Variants of a minibinder against a bacterial DUF503 domain-containing protein

The target was a bacterial DUF503 domain-containing protein, with this sequence: MVVGTLKVEFLLFDNRSLKGKRKVVRSMVDKVKSKFNAAVAEVGANDKWQKIELGISTVGNDRRHVDSSLNHILDFLESLCLAQIVNTEIDIISM

The starting design was a 65-residue minibinder: QSPRERVEEIKKAIRRAERRPPNKAQRERFLKAIRYGKELAKDDPELLREAEEIERKLEEIARNQ

Predicted structure:
């Protein structure tokens, strides 16, 4: 069993409220879940109105397939242009 | 988050942009983030120069597409 994780950090520099950030996060999560078979959640920066840390995970039986799936999700997040991506981190774990 | 930390995050984004050049919409959003970083760095001339270098690199990446 292969588990892949993707952590994406975003700047949301023009946001002035927690409510505004929650709307952006919800939009990202819903759009990823709608298009991909993956778990998605905010995983950090909960007290920062201008930073989003999004965590994504997927499972498969092949490292290359899992890696490709995570990169497709990342490409999709970039295409949405909802916030500025400042860091990405992919980990692939054989269990 | 300090002005130094914000500029360091923007540096990470420019390194990513060198490997994966942004499209027009992504570039506009990146420019807005850089302008915000320059505003935060207003009172620190060294940090302001660093943010200005990032802006120049983004313009260069866009010209080479």
């Amino acid at each position: 069993m292969v588990v892949g994780t993707l952590k994406v950090e975003f700047l949301l520099f023009d946001n002035r409220s927690l409510k505004g950030k929650r709307k952006v996060v919800r939009s990202m999560v819903d759009k990823v879940k709608s298009k991909f078979n993956a778990a998605v959640a905010e995983v950090g920066a909960n007290d920062k109105w201008q930073k989003i840390e999004l965590g994504i995970s997927t499972v498969g039986n092949d490292r290359r397939h899992v890696d490709s799936s995570l990169n497709h999700i990342l490409d999709f997040l970039e295409s949405l242009c909802l916030a500025q991506i400042v860091n990405t981190e992919i980990d692939i774990i054989s269990m | 988050q300090s002005p130094r930390e914000r500029v360091e995050e923007i540096k990470k984004a420019i390194r990513r942009a060198e490997r994966r050049p942004p499209n027009k919409a992504q570039r506009e959003r990146f420019l807005k983030a850089i302008r915000y970083g320059k505003e935060l760095a207003k009172d620190d001339p060294e940090l302001l120069r660093e943010a200005e270098e990032i802006e120049r690199k983004l313009e260069e990446i866009a010209r080479n597409q």

All structures and outcomes described here were computed, and none rests on a measurement of binding.

Round 1 introduced K32L into helix 2 of the starting design, which served as the initial reference. That design could not be placed reliably on the target, so binder K32 had no assignable contacts. The change was predicted to leave binding about the same and was not kept. Placement remained uncertain with leucine.

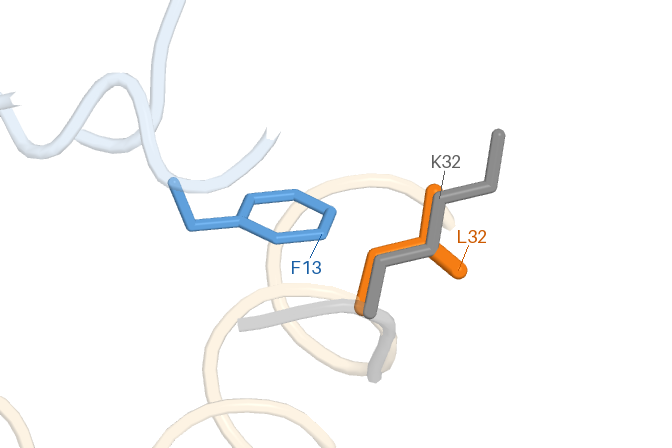
Binder change K32L is shown with target F13, with the old side chain in gray, the new one in orange and the target in blue. Throughout, dashed lines are the polar contacts of just the one model drawn; a bond that most other predictions lack is treated as absent in the text.

Round 2 tested A13E in helix 1, where the alanine likewise had no known target partner. The change was predicted to weaken binding. This variant also lacked a dependable binding mode, so no contact could explain the result.

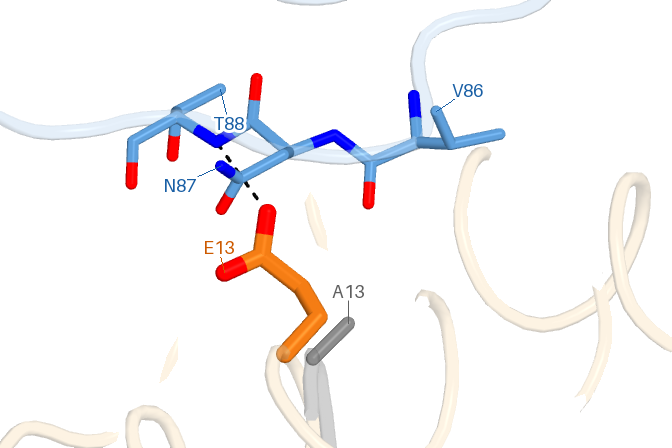
Binder change A13E is shown in an overlay with target V86, N87 and T88.

In round 3, F30A removed an aromatic ring from helix 2, at a position whose contacts were undefined. It was predicted to impair binding. The complex stayed uncertain, leaving open whether the ring mattered to the interface or to the binder's own fold.

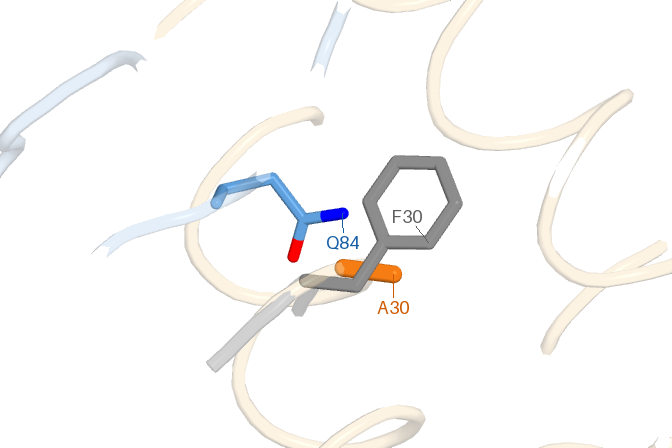
Binder change F30A is shown with target Q84.

Round 4 applied A33T to a helix 2 alanine with no established contacts. The change was predicted to strengthen binding greatly, and the variant became the reference. The binder now adopted a well-defined position, with its T33 resting against target Q84. The slightly larger, branched side chain may have filled space that alanine left empty, helping to seat the helix.

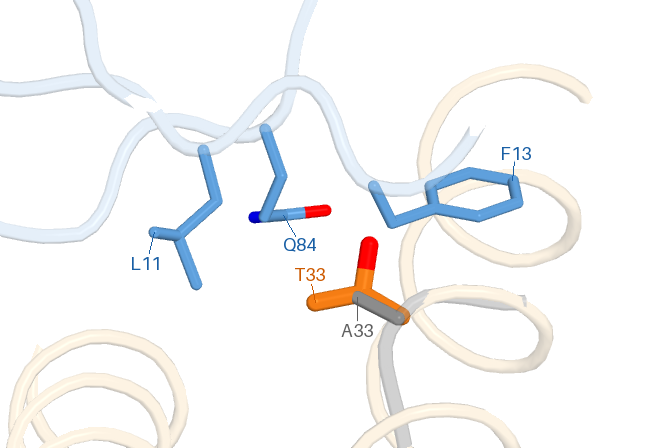
Binder change A33T is shown with target L11, F13 and Q84.

In round 5, R20H replaced a loop arginine that formed salt bridges with target D75 and E78. Binding was predicted to weaken. Binder H20 made no persistent contact with the target, probably because histidine, being shorter and mostly uncharged, was poorly suited to pairing with this acidic stretch of helix.

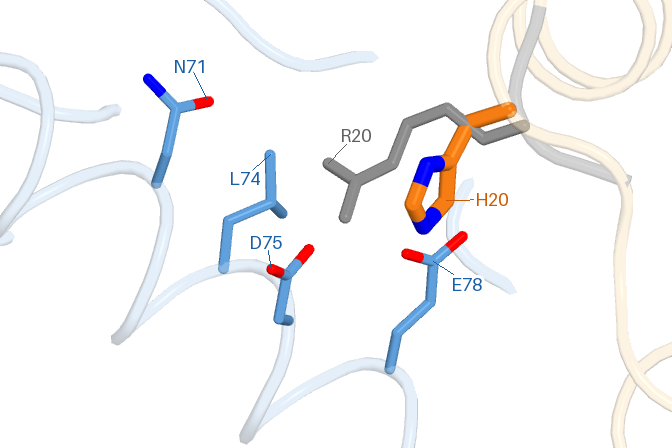
Binder change R20H is shown with target N71, L74, D75 and E78.

Round 6 examined Q26Y in helix 2, where the glutamine hydrogen-bonded to the backbone of target E78 and touched target C81. The change was predicted to impair binding. The tyrosine lay against target E78, C81 and Q84 and hydrogen-bonded to Q84 and the I85 backbone, but binder R20 lost its salt bridge to target E78. Accommodating the ring may have cost more than its new contacts returned.

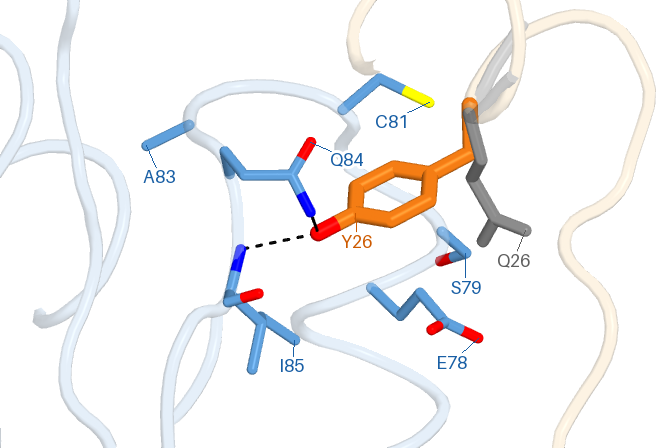
Binder change Q26Y is shown with target E78, S79, C81, A83, Q84 and I85.

Round 7 made the change R20M at the arginine that paired with target D75 and E78. It was predicted to weaken binding sharply, and the binder could no longer be positioned with confidence. Methionine is long and flexible but neutral, so this result and that of R20H together suggested that the site needed positive charge.

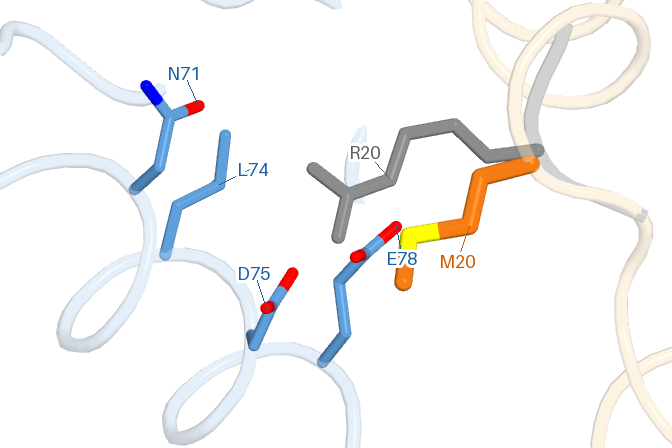
Binder change R20M is overlaid on the reference complex with target N71, L74, D75 and E78.

In round 8, K32I replaced a helix 2 lysine that lay against target F13 in the current reference. The change was predicted to impair binding. The isoleucine had no lasting target contact, and binder R29 exchanged its hydrogen bond to the target C81 backbone for a salt bridge with target D14. A short, beta-branched side chain may have been unable to reach the ring. Leucine had made little difference here, though in a design without a settled binding mode.

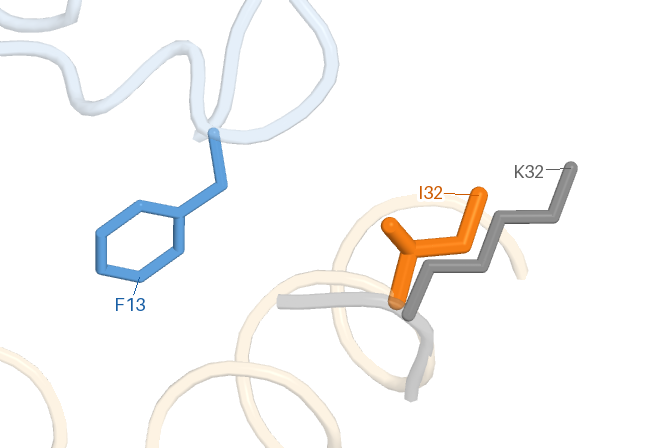
Binder change K32I is shown with target F13.

Round 9 tested A13N, at a helix 1 alanine that now sat against target V86. A large weakening of binding was predicted, and the variant had no reliable placement. Since A13E had also fared poorly, the position probably offered little room for a larger, polar group beside the valine.

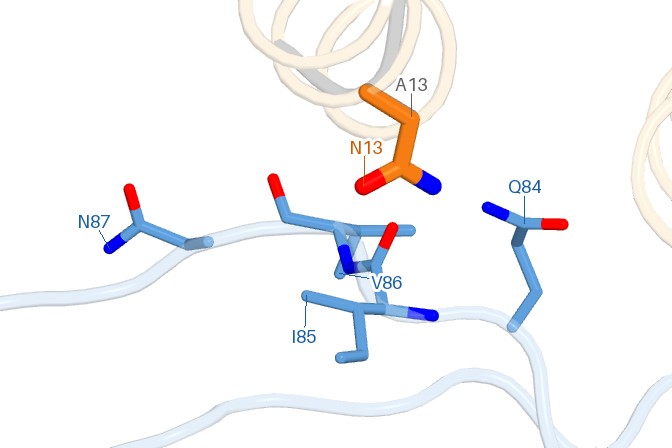
Binder change A13N is overlaid on the reference complex with target Q84, I85, V86 and N87.

Round 10 introduced E9N into helix 1. Binder E9 touched target L11 and V86 and formed a salt bridge with target K51, while lying near the like charge of the target's own E9. The change was predicted to impair binding severely. Asparagine retained only the V86 contact, and relief of the repulsion apparently did not make up for losing both the salt bridge and the packing against L11.

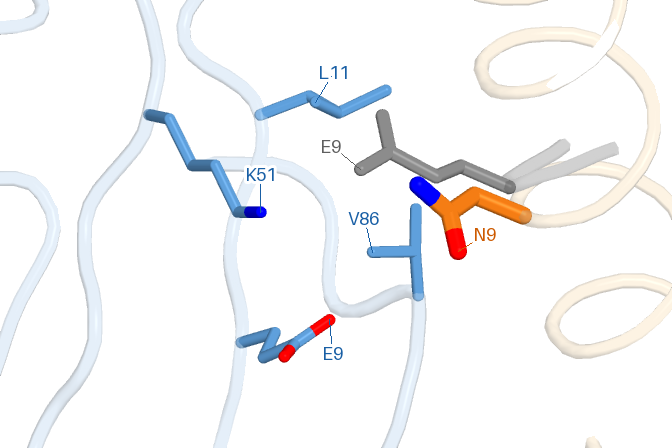
Binder change E9N is shown with target E9, L11, K51 and V86.

In round 11, K12E reversed the charge of a helix 1 residue that contacted target N87. Binding was predicted to weaken greatly. No trustworthy arrangement of the complex emerged, so the cause was unclear, although an added carboxylate could have been unfavorable near acidic groups such as target E9.

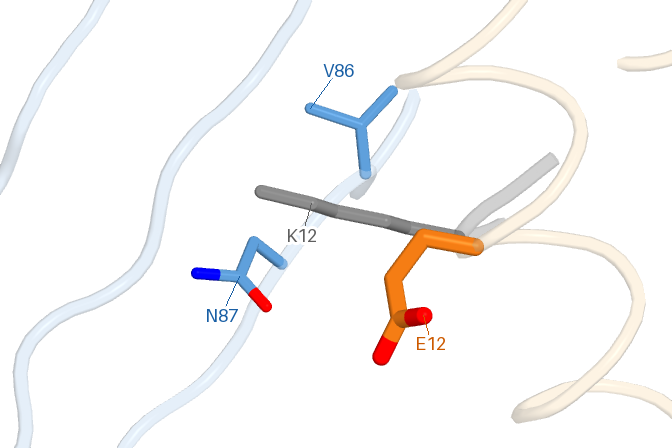
Binder change K12E is overlaid on the reference complex with target V86 and N87.

Round 12 applied E9L to the binder glutamate that contacted target L11, V86 and K51. Predicted binding was essentially unchanged, and the reference kept its glutamate. Leucine gave up the salt bridge but avoided the repulsion from target E9 and still touched both L11 and V86. The contrast with asparagine suggested that nonpolar contact with target L11 mattered more than a negative charge at this position.

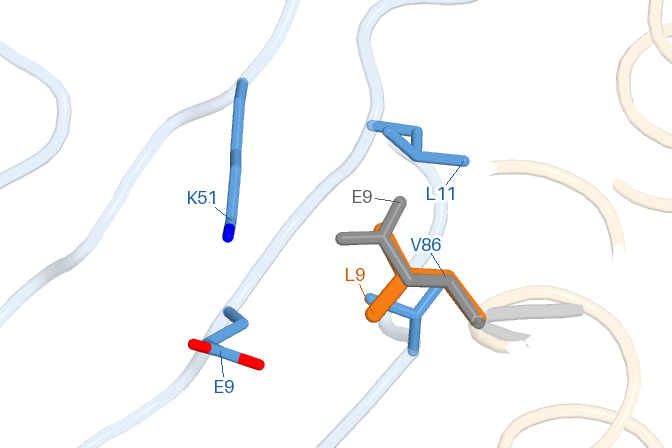
Binder change E9L is shown with target E9, L11, K51 and V86.

In round 13, R6Y replaced a helix 1 arginine that leaned on target L11. The change was predicted to improve binding and was carried forward, making R6Y+A33T the reference. Tyrosine preserved the L11 contact, and binder Y36 gained packing against target Q50. An aromatic ring may have covered the nonpolar leucine better than a flexible, charged side chain did.

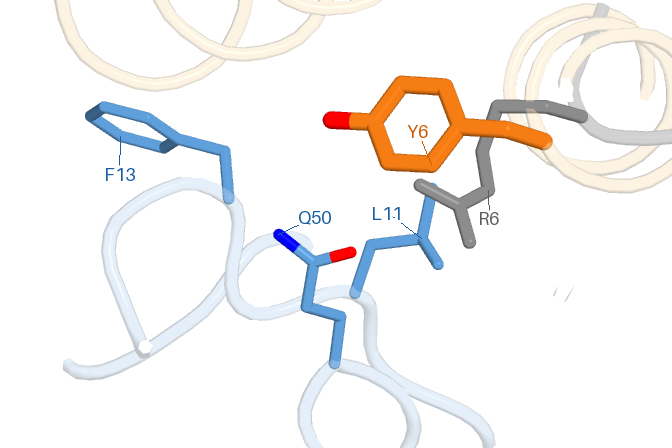
Binder change R6Y is shown with target L11, F13 and Q50.

Round 14 tested Q1M at the binder's N terminus, where glutamine only grazed target L11, Q50 and K51. It was predicted to strengthen binding, and Q1M+R6Y+A33T became the reference. Methionine settled against target L11 and K51, plausibly extending the nonpolar cover over that part of the sheet. Elsewhere, binder K12 reached target V86 and neared the like charge of target K51, and binder R20 added packing against target E78. Binder T33 lost contact with target L11, and binder Y36 lost its packing and hydrogen bond with target Q50, so the effect may not have been purely local.

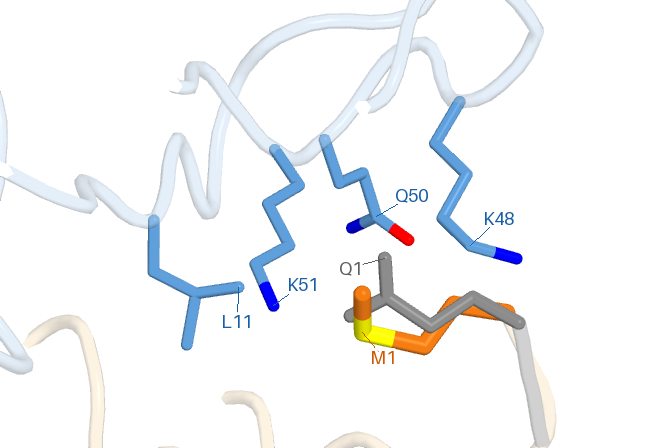
Binder change Q1M is shown with target L11, K48, Q50 and K51.

In round 15, Y36I replaced a helix 2 tyrosine that rested on target F13. The change was predicted to impair binding substantially. Isoleucine still touched F13, as binder R29 now did too, but the hydrogen bond between the binder F30 backbone and target Q84 disappeared. The smaller, branched residue may have shifted how helix 2 sat on the target, since the local contact alone did not explain so large an effect.

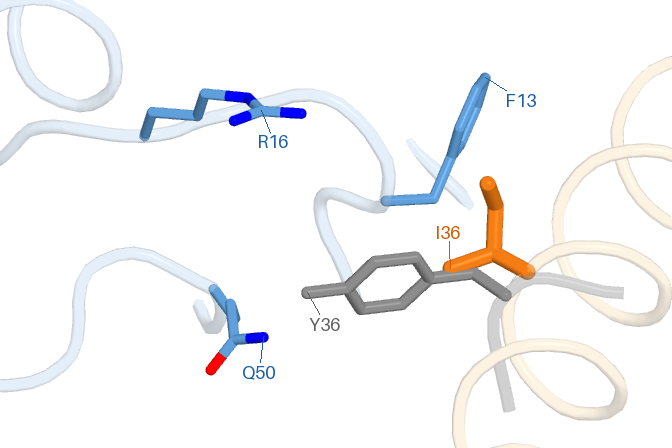
Binder change Y36I is shown with target F13, R16 and Q50.

Round 16 introduced R29V into helix 2, where the arginine touched target C81 and A83 and hydrogen-bonded to the C81 backbone. The change was predicted to improve binding and was added to the reference. Valine lacked that hydrogen bond but nestled among target F13, C81, A83 and Q84, a largely nonpolar patch that probably suited a compact hydrophobic residue. Binder M1 and Y6 gained packing against target Q50, and Y6 hydrogen-bonded to the target L12 backbone. These gains appeared to outweigh losses at target E78, namely packing from binder R20 and the hydrogen bond from binder Q26.

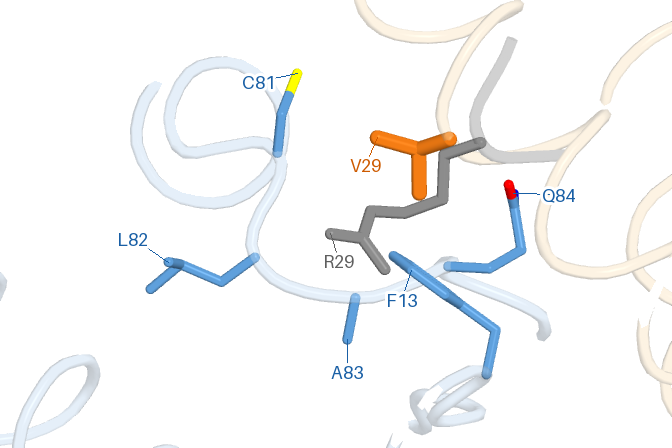
Binder change R29V is shown with target F13, C81, L82, A83 and Q84.

The best design overall was Q1M+R6Y+R29V+A33T, which had a confidently modelled interface and was predicted to bind far more strongly than the starting design. Its sequence was: MSPREYVEEIKKAIRRAERRPPNKAQREVFLKTIRYGKELAKDDPELLREAEEIERKLEEIARNQ

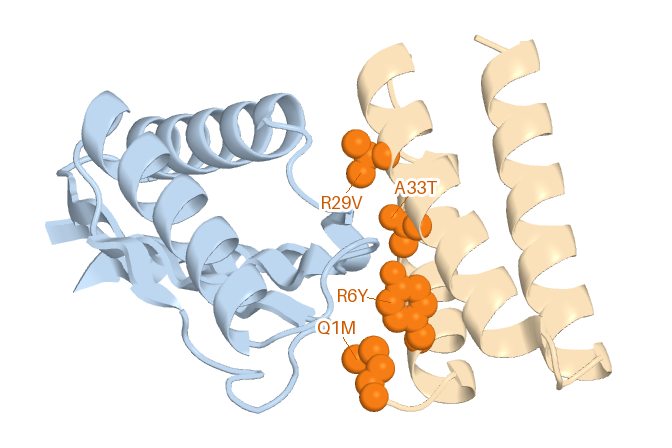
The whole final complex is shown with the target in pale blue, the binder in pale orange and the side chains of Q1M+R6Y+R29V+A33T as orange spheres.

Taken together, the predictions favored a binder that covered target L11, F13 and the stretch from C81 to V86 with well-fitted, mostly nonpolar side chains. Around target L11, they favored methionine at binder position 1, tyrosine at 6 and a residue able to reach the leucine at 9, where glutamate and leucine served about equally. Around target Q84 and F13, they favored threonine at binder position 33, which gave the largest predicted gain, along with a compact valine at 29, a long lysine at 32 and an aromatic tyrosine at 36. Binder F30, which met target Q84 through packing and a backbone hydrogen bond, was best retained, as was the small binder A13 facing target V86. The acidic target residues D75 and E78 called for positive charge, supplied by binder R20 and, at E78, also by binder R16, which was never varied.

The predictions disfavored neutral replacements for binder R20, a negative charge at binder position 12, larger polar residues at 13 and a short polar residue at 9. They also argued against isoleucine at binder positions 32 and 36 and against a bulky ring at 26, where additional contacts came at the expense of an existing salt bridge.